# Side-chain substitutions in a minibinder against an Oscillatoriales N-acetyltransferase domain

The site on this N-acetyltransferase domain-containing protein from Oscillatoriales mixes hydrophobic side chains with charged residues and loop backbone. A binder must cover the nonpolar surface without stranding polar groups, and here a 64-residue helical minibinder faced that problem. All structures and binding outcomes below were computed by a predictive model rather than measured.

Target sequence: MLAIRREAVDIVCPLIRGDYLFNPIEVTIKSPKSYRKAVYRIAQFFRREFDYDFAQYGYEGEENDPDCVAFLWIHPEAGARGKEFQVPCIGACCFRLRQSGYALQWIWIHPYFRRQGLLSEAWTKFRDRFGEFDVDRPLSDAMKAFLNKQSVGARHD

Starting binder, the first lead: SSDEDADAIIEAAVEFVKEYPEITEESVKEFEEILREKFPDVVDEDEVHELAYTLLFIVKLELR

Here is the predicted structure of the unmutated complex.
């Protein structure tokens, strides 16, 4: 049994509603404001953890970010529920359109849900959606390790 | 002290999920009332709803 730490109290996840949601949930400027606000709140968790001055995502007013395609993760056990349920969002990322194509700008996943394969499962979908894409630097140690495993796994059959 | 408050809140959530393992809107509302009653000076009323959902879902995963 894993120990439950104070992050479960300190990191209050935004809630969304939706009909039978499946991770990862694509969020664009056409998505409901609640979904875009959830991405923004998770961008604040990323900003705080990595000491940036500003959230790496805008959802308010004229500062909506049309060049960004974001994704949300909800709690893995919550997705089979109908739209009458609120479900906690436990992660998000943003792909930003650059001249050479999309790049993964940032990703944040709640500490309790790291190492559960959420990014690995999504990576195939990201490749299908965007093709080859860059990952913005600087890379966290966790992202470096993840990318190294993807490269090794892809070489061998 | 704030670490002690967090530990107490987590323990309450663990006890709640052990007694009521199915997370429903009704059970979340019951846990919100427990948070308000037992931790009125610690729990932010503006966040209690989201905190209850966060805690119960995380604890359910940890107790799985």

Substitutions refer to the binder, and each design was made from and compared with the current lead.

1. His49Pro/Tyr53Phe/Glu62Lys decreased predicted affinity, and the model could not place the binder reliably. In the lead, these third-helix residues had reached target Gln86 (His49), Leu15 and Gln86 (Tyr53), and Leu2, Ile4 and Tyr112 (Glu62). A helix-disrupting proline or the charge reversal could have been responsible.

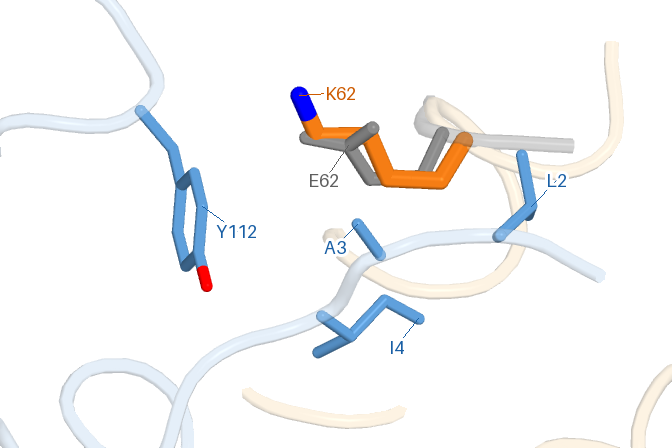
Glu62Lys near target Leu2, Ala3, Ile4 and Tyr112, with the old side chain gray, the new one orange and target residues blue. These views use one predicted model apiece and draw its polar contacts as dashes; some don't hold up in repeat predictions, and the text doesn't count them.

2. Phe57Leu left predicted affinity essentially unchanged and was not retained. Leucine still lay against target His75 and Pro88 but gave up contact with Ala78 and Arg81 and a backbone hydrogen bond to His75. The binder's Glu25 also lost its salt bridge to target Arg17. An aromatic ring appeared dispensable here.

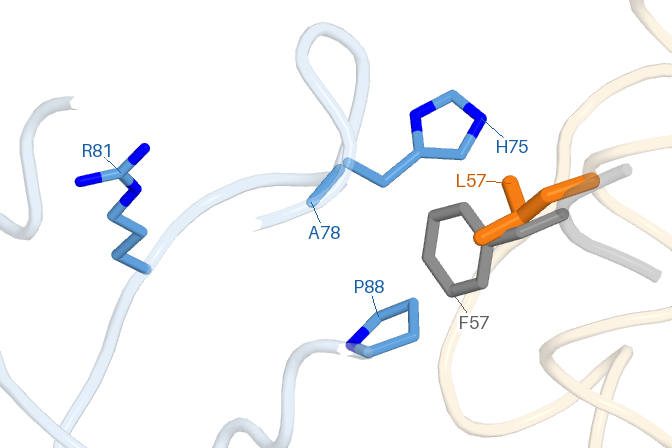
Phe57Leu with target His75, Ala78, Arg81 and Pro88.

3. Ile23Val/Glu50Asp/Phe57Tyr was computed to be unfavorable, with no dependable binding mode. Ile23, in a binder loop, had made a backbone hydrogen bond to target Arg81, while Glu50 had paired with target Arg41 and covered Val12 and Leu15. The shorter aspartate may have served that patch poorly, although its effect was not isolated.

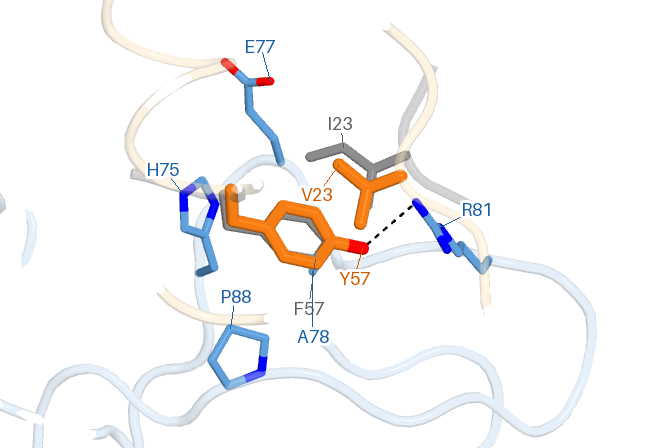
Phe57Tyr and Ile23Val near target His75, Ala78, Arg81 and Pro88.

4. Thr54Ile increased predicted affinity and became the current lead. Threonine, midway along the third helix, had hydrogen-bonded to the backbone of target Cys13; isoleucine instead nestled against Cys13 and Pro88. The binder's Phe57 also reached target Glu77. Filling this largely nonpolar space was apparently worth more than the hydrogen bond.

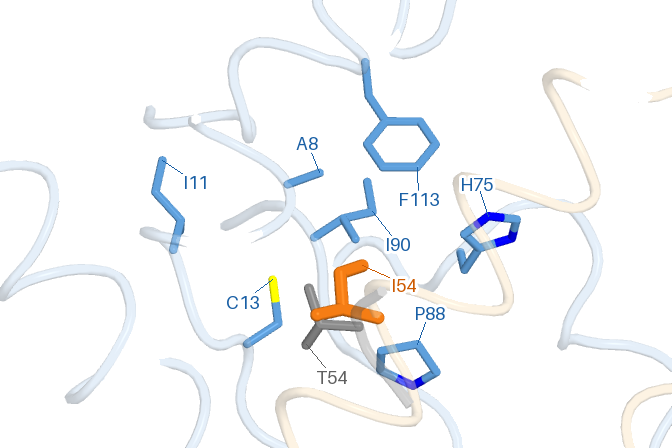
Thr54Ile among target Ile11, Cys13, Pro88 and Phe113.

5. Predicted affinity fell with Ser1Gln/Leu63Lys/Arg64Glu. The binder's first residue still hydrogen-bonded to target Arg6, and position 63 had no stable contact either way. The likeliest cause was at the C-terminus, where arginine's salt bridge to target Glu77 gave way to two neighboring negative charges.

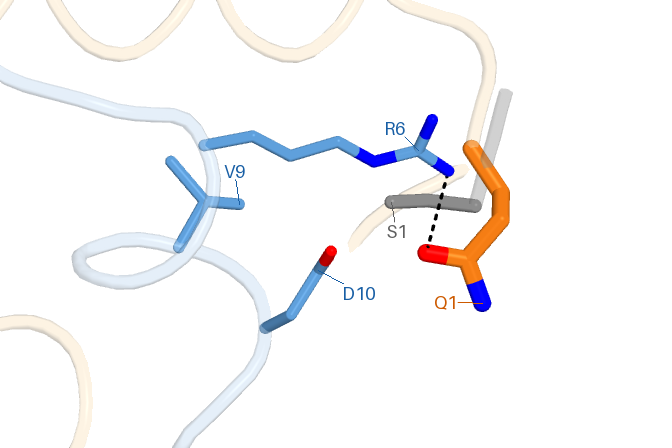
Ser1Gln beside target Arg6, Val9 and Asp10.

6. Glu47Asp/Ile54Val/Glu62Arg was computed to be strongly unfavorable, leaving the binder's position uncertain. Glu47 had touched target Val12, Ile54 had fitted against Cys13 and Pro88, and Glu62 had contacted Ile4 and hydrogen-bonded to Tyr112. Valine offers less nonpolar surface and arginine cannot replace a hydrogen-bond acceptor, so either may have contributed.

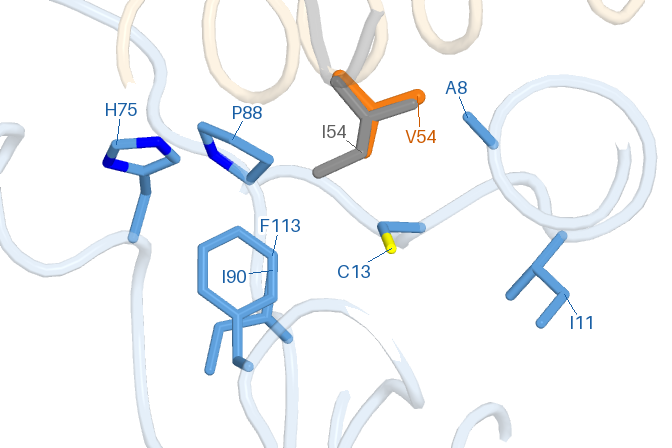
Ile54Val among target Ile11, Cys13, Pro88 and Phe113.

7. With Asp3Glu/Tyr53Lys/Phe57Tyr, predicted affinity stayed about level, and the lead was kept. Glu3 preserved the salt bridge to target Arg6. Lys53, like tyrosine, lay along target Leu15 and Phe85, and it hydrogen-bonded to the Gln86 backbone, while Tyr57 bonded to Arg81. These gains may have offset the loss of the binder's His49 bond to target Gln86 and its Ile58 contact with Ala8.

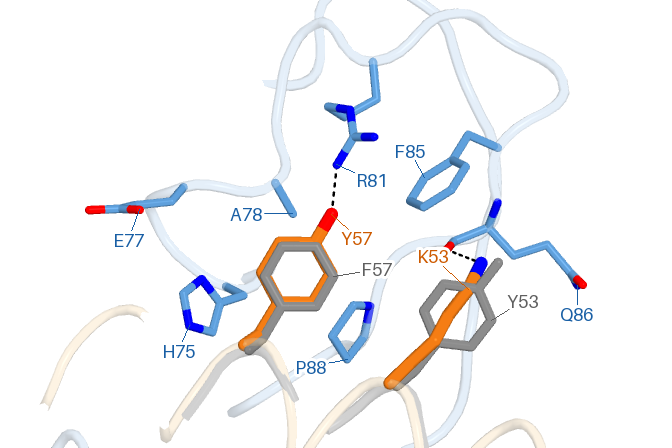
Phe57Tyr and Tyr53Lys with target His75, Arg81, Phe85, Gln86 and Pro88.

8. Tyr20His/Glu47Asp/Phe57Leu was computed to be favorable, and all three were carried forward. Position 20 stayed off the interface, Asp47 still touched target Val12, and Leu57 kept His75 and Pro88 from the ring's broader footprint. Elsewhere, binder Leu61 reached target Phe113 and Glu25 bonded to the Gln86 backbone, although Lys60 approached the similarly charged Arg81. Phe57Leu alone had been neutral in the starting binder, so the gain could not be assigned to it.

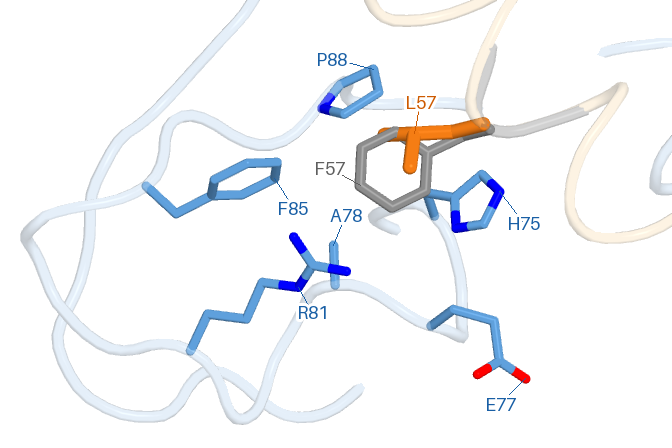
Phe57Leu with target His75, Ala78, Arg81, Phe85 and Pro88.

9. Glu25Gly/Tyr53Arg/Ile58Leu sharply decreased predicted affinity, and no trustworthy complex emerged. Ile58 had sat among target Ile4, Ala8, Tyr112 and Phe113, where different branching might fit badly. Glycine also removed the second-helix side chain that had bonded to target Gln86, and arginine replaced a ring resting on Leu15 and Phe85, leaving several possible causes.

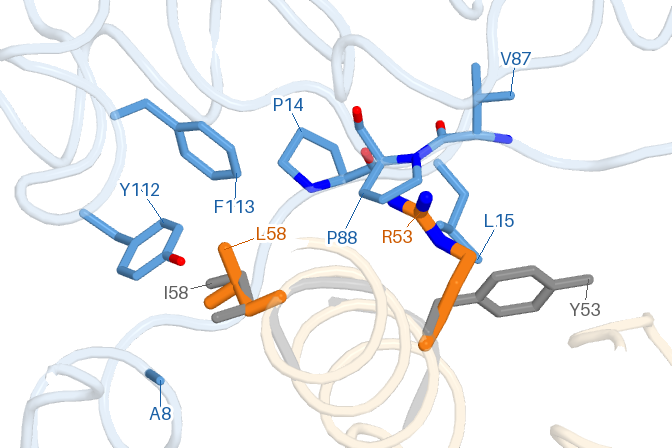
Ile58Leu and Tyr53Arg, laid onto the earlier design's pose, near target Ala8, Leu15, Tyr112 and Phe113.

10. A large drop in predicted affinity followed Glu50Ala/Leu57Phe/Lys60Gly. Ala50 kept target Leu15 but lost Val12 and the Arg41 salt bridge. Phe57 regained its wider contacts, and Gly60 removed the positive charge near target Arg81. The missing ion pair and a glycine within the helix plausibly outweighed both.

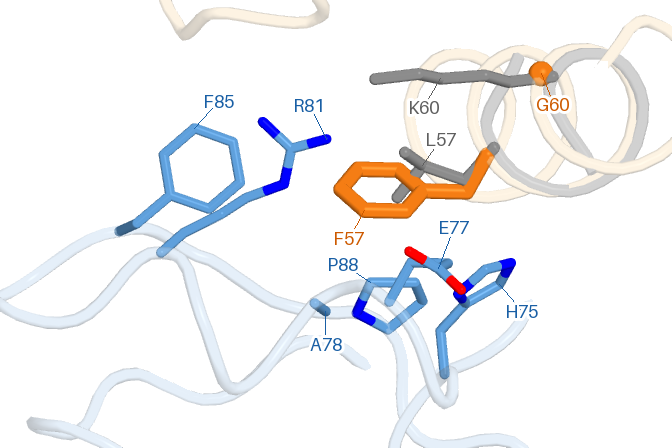
Leu57Phe and Lys60Gly near target His75, Glu77, Arg81 and Phe85.

11. Leu63Val was computed to be unfavorable, although neither residue contacted the target consistently. The binder's neighboring Glu62 lost its hydrogen bond to the target's Ala3 backbone, and Glu25 lost its bond to Gln86. Valine favors helices less than leucine does and may have loosened the end of the third helix.

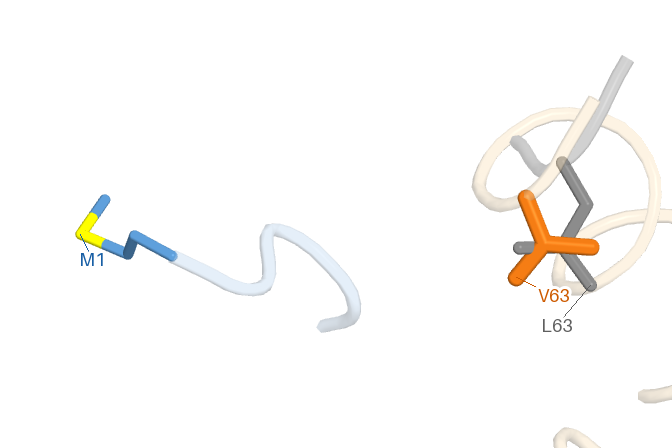
Leu63Val near target Met1.

12. Asp3Arg/Lys18Ala/Ile54Phe greatly decreased predicted affinity. Arg3 turned a salt bridge with target Arg6 into a like-charge encounter, while position 18 stayed clear of the target. Phe54 added contacts with target Ala8, His110 and Phe113, but binder Ile10 left target Ile4 and Glu50 left Val12. Repulsion, or a ring bulky enough to shift the binder, could explain the result.

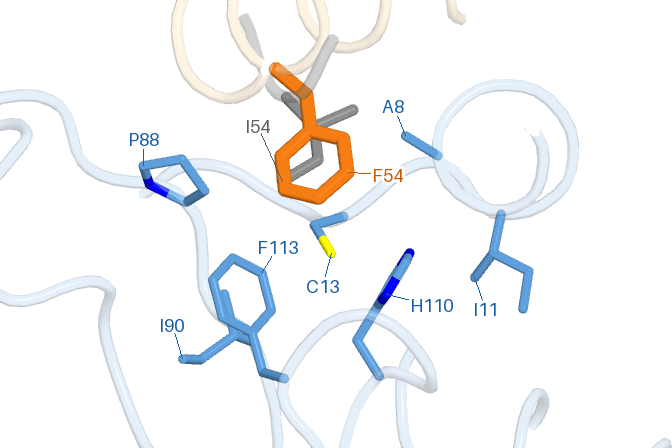
Ile54Phe among target Ala8, Cys13, Pro88, His110 and Phe113.

13. Ser27Thr/Ile54Thr/Leu57Phe lowered predicted affinity. Position 27 lay outside the interface. Thr54 recovered its hydrogen bond to target Cys13 but no longer reached Pro88, Phe57 spread toward Arg81 and Phe85, and binder Leu61 lost target Phe113. The result agreed with the preference for isoleucine in design 4, without isolating it.

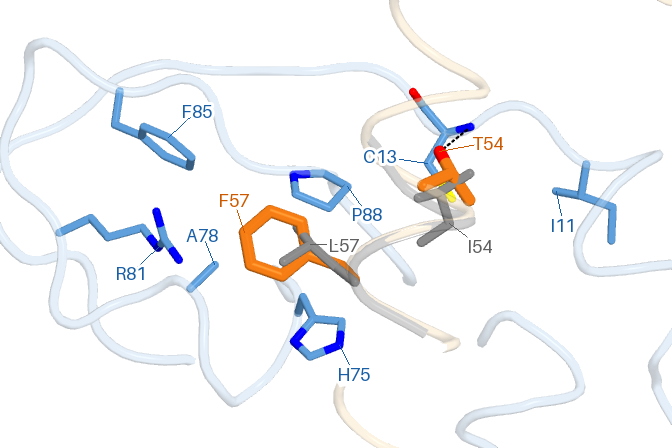
Leu57Phe and Ile54Thr with target Cys13, His75, Phe85 and Pro88.

14. On its own, Ile10Arg was computed to be unfavorable. This first-helix position still touched target Ile4 and Val9 and gained a hydrogen bond to the Ile4 backbone, but it now brought a positive charge close to Arg6. A nonpolar side chain probably suited this arginine-bordered patch better.

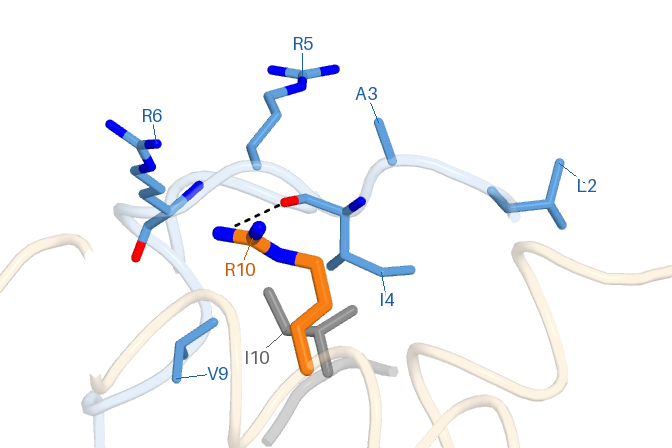
Ile10Arg beside target Ile4, Arg5, Arg6 and Val9.

15. Predicted affinity decreased with Ile10Leu/Ile23Leu/Glu62Met. Leu10 moved from target Ile4 and Val9 to Arg5, and Leu23 exchanged the backbone bond to Arg81 for contact with Ala78. Met62 touched target Met1 and Tyr112 but could not reproduce glutamate's hydrogen bonds to Ala3 and Tyr112. Binder Ile58 also lost target Ile4, suggesting a poorer grip on the target's N-terminal segment.

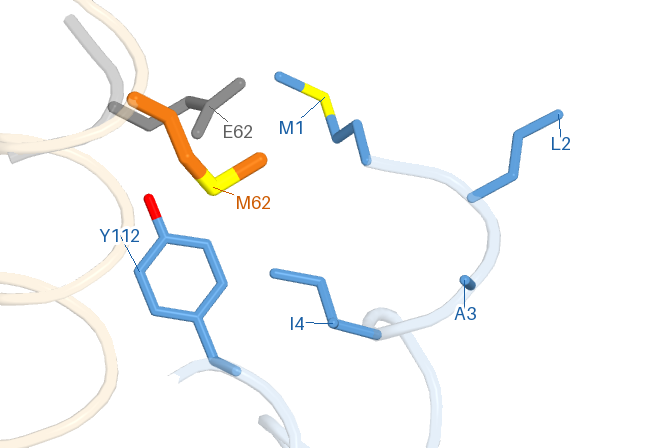
Glu62Met near target Met1, Ala3, Ile4 and Tyr112.

16. Asp47Tyr/Glu50Asp/Glu62Gln was computed to be markedly unfavorable. Tyr47 still touched target Val12, whereas Asp50 lost Val12 but kept the Arg41 salt bridge. Gln62 remained against target Leu2 and Ile4 without bonding to Ala3 or Tyr112. The loss of those bonds may have mattered, and an ion pair at position 50 was not enough to protect the design.

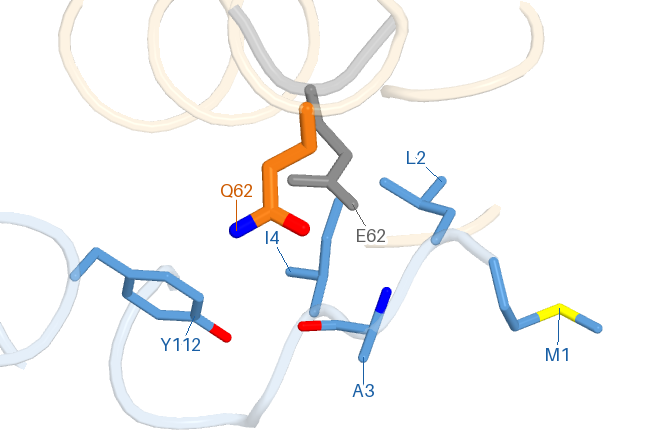
Glu62Gln near target Leu2, Ala3, Ile4 and Tyr112.

17. Pro40Gly/Leu51Tyr/Leu55Ile raised predicted affinity and became the current lead. Tyr51 kept leucine's contact with target Val9, extended to Val12 and hydrogen-bonded to the Val9 backbone. Ile55 stayed on Val9, and position 40 remained away from the target. Binder Leu57 gained target Ala78 and Phe113, while Ile23 and Glu25 lost their hydrogen bonds. Tyrosine's combination of packing and polar bonding was a plausible, though unisolated, source of the gain.

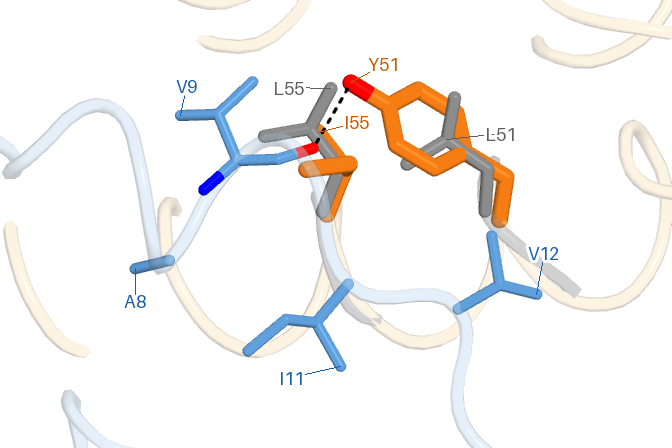
Leu51Tyr and Leu55Ile with target Ala8, Val9, Ile11 and Val12.

18. Glu22Tyr/His49Gln/Ile55Phe decreased predicted affinity substantially. Position 22 made no lasting contact, and Gln49 kept the hydrogen bond to target Gln86 while adding Leu15. Phe55 reached target Ala8 as well as Val9, but binder Ile10 lost Val9 and Leu57 lost Ala78 and Phe113. The larger ring may have displaced its neighbors, though the contacts did not settle the cause.

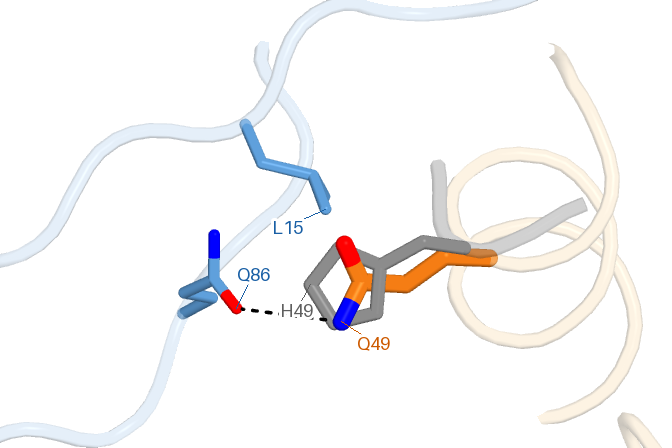
His49Gln with target Leu15 and Gln86.

Design 17 was the best overall, with a confidently modelled interface and a predicted affinity far above that of the starting binder. It carried Tyr20His/Pro40Gly/Glu47Asp/Leu51Tyr/Thr54Ile/Leu55Ile/Phe57Leu.

Final binder: SSDEDADAIIEAAVEFVKEHPEITEESVKEFEEILREKFGDVVDEDDVHEYAYIILLIVKLELR

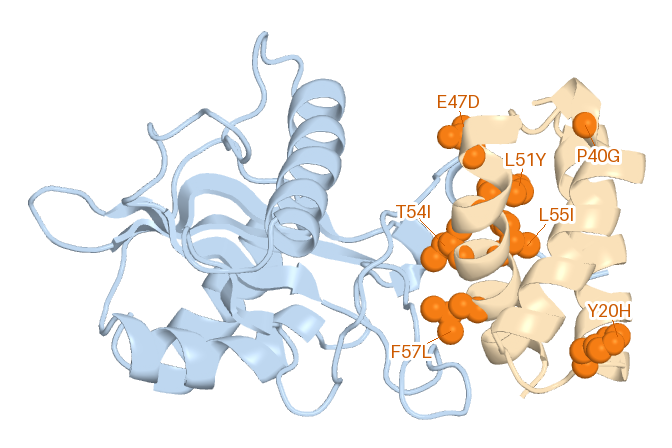
The final complex, with the target pale blue, the binder pale orange and side chains that differ from the start as orange spheres.

For this target, the predictions favored a largely aliphatic face on the binder's third helix. The clearest preference was for isoleucine over threonine at position 54, against target Cys13 and Pro88. Around it, Ile55 covered target Val9, Tyr51 both covered Val9 and bonded to its backbone, and Leu57, Ile58 and Leu61 met the surface formed by His75, Tyr112 and Phe113. Position 57 tolerated an aromatic ring but did not need one. Single substitutions also favored isoleucine over arginine at position 10, facing target Ile4 and Val9, and leucine over valine at position 63.

At the rim, the predictions favored complementary polar partners: binder Asp3 (or glutamate) for target Arg6, Glu50 for Arg41, Arg64 for Glu77, and Glu62 as a hydrogen-bond acceptor for Tyr112. Every design that replaced Glu50 or Glu62 lost predicted affinity, though always alongside other changes. With the same caveat, the predictions argued against reversing these charges, placing proline or glycine in the third helix, and putting phenylalanine at position 54 or 55, where extra local contact came with lost packing elsewhere.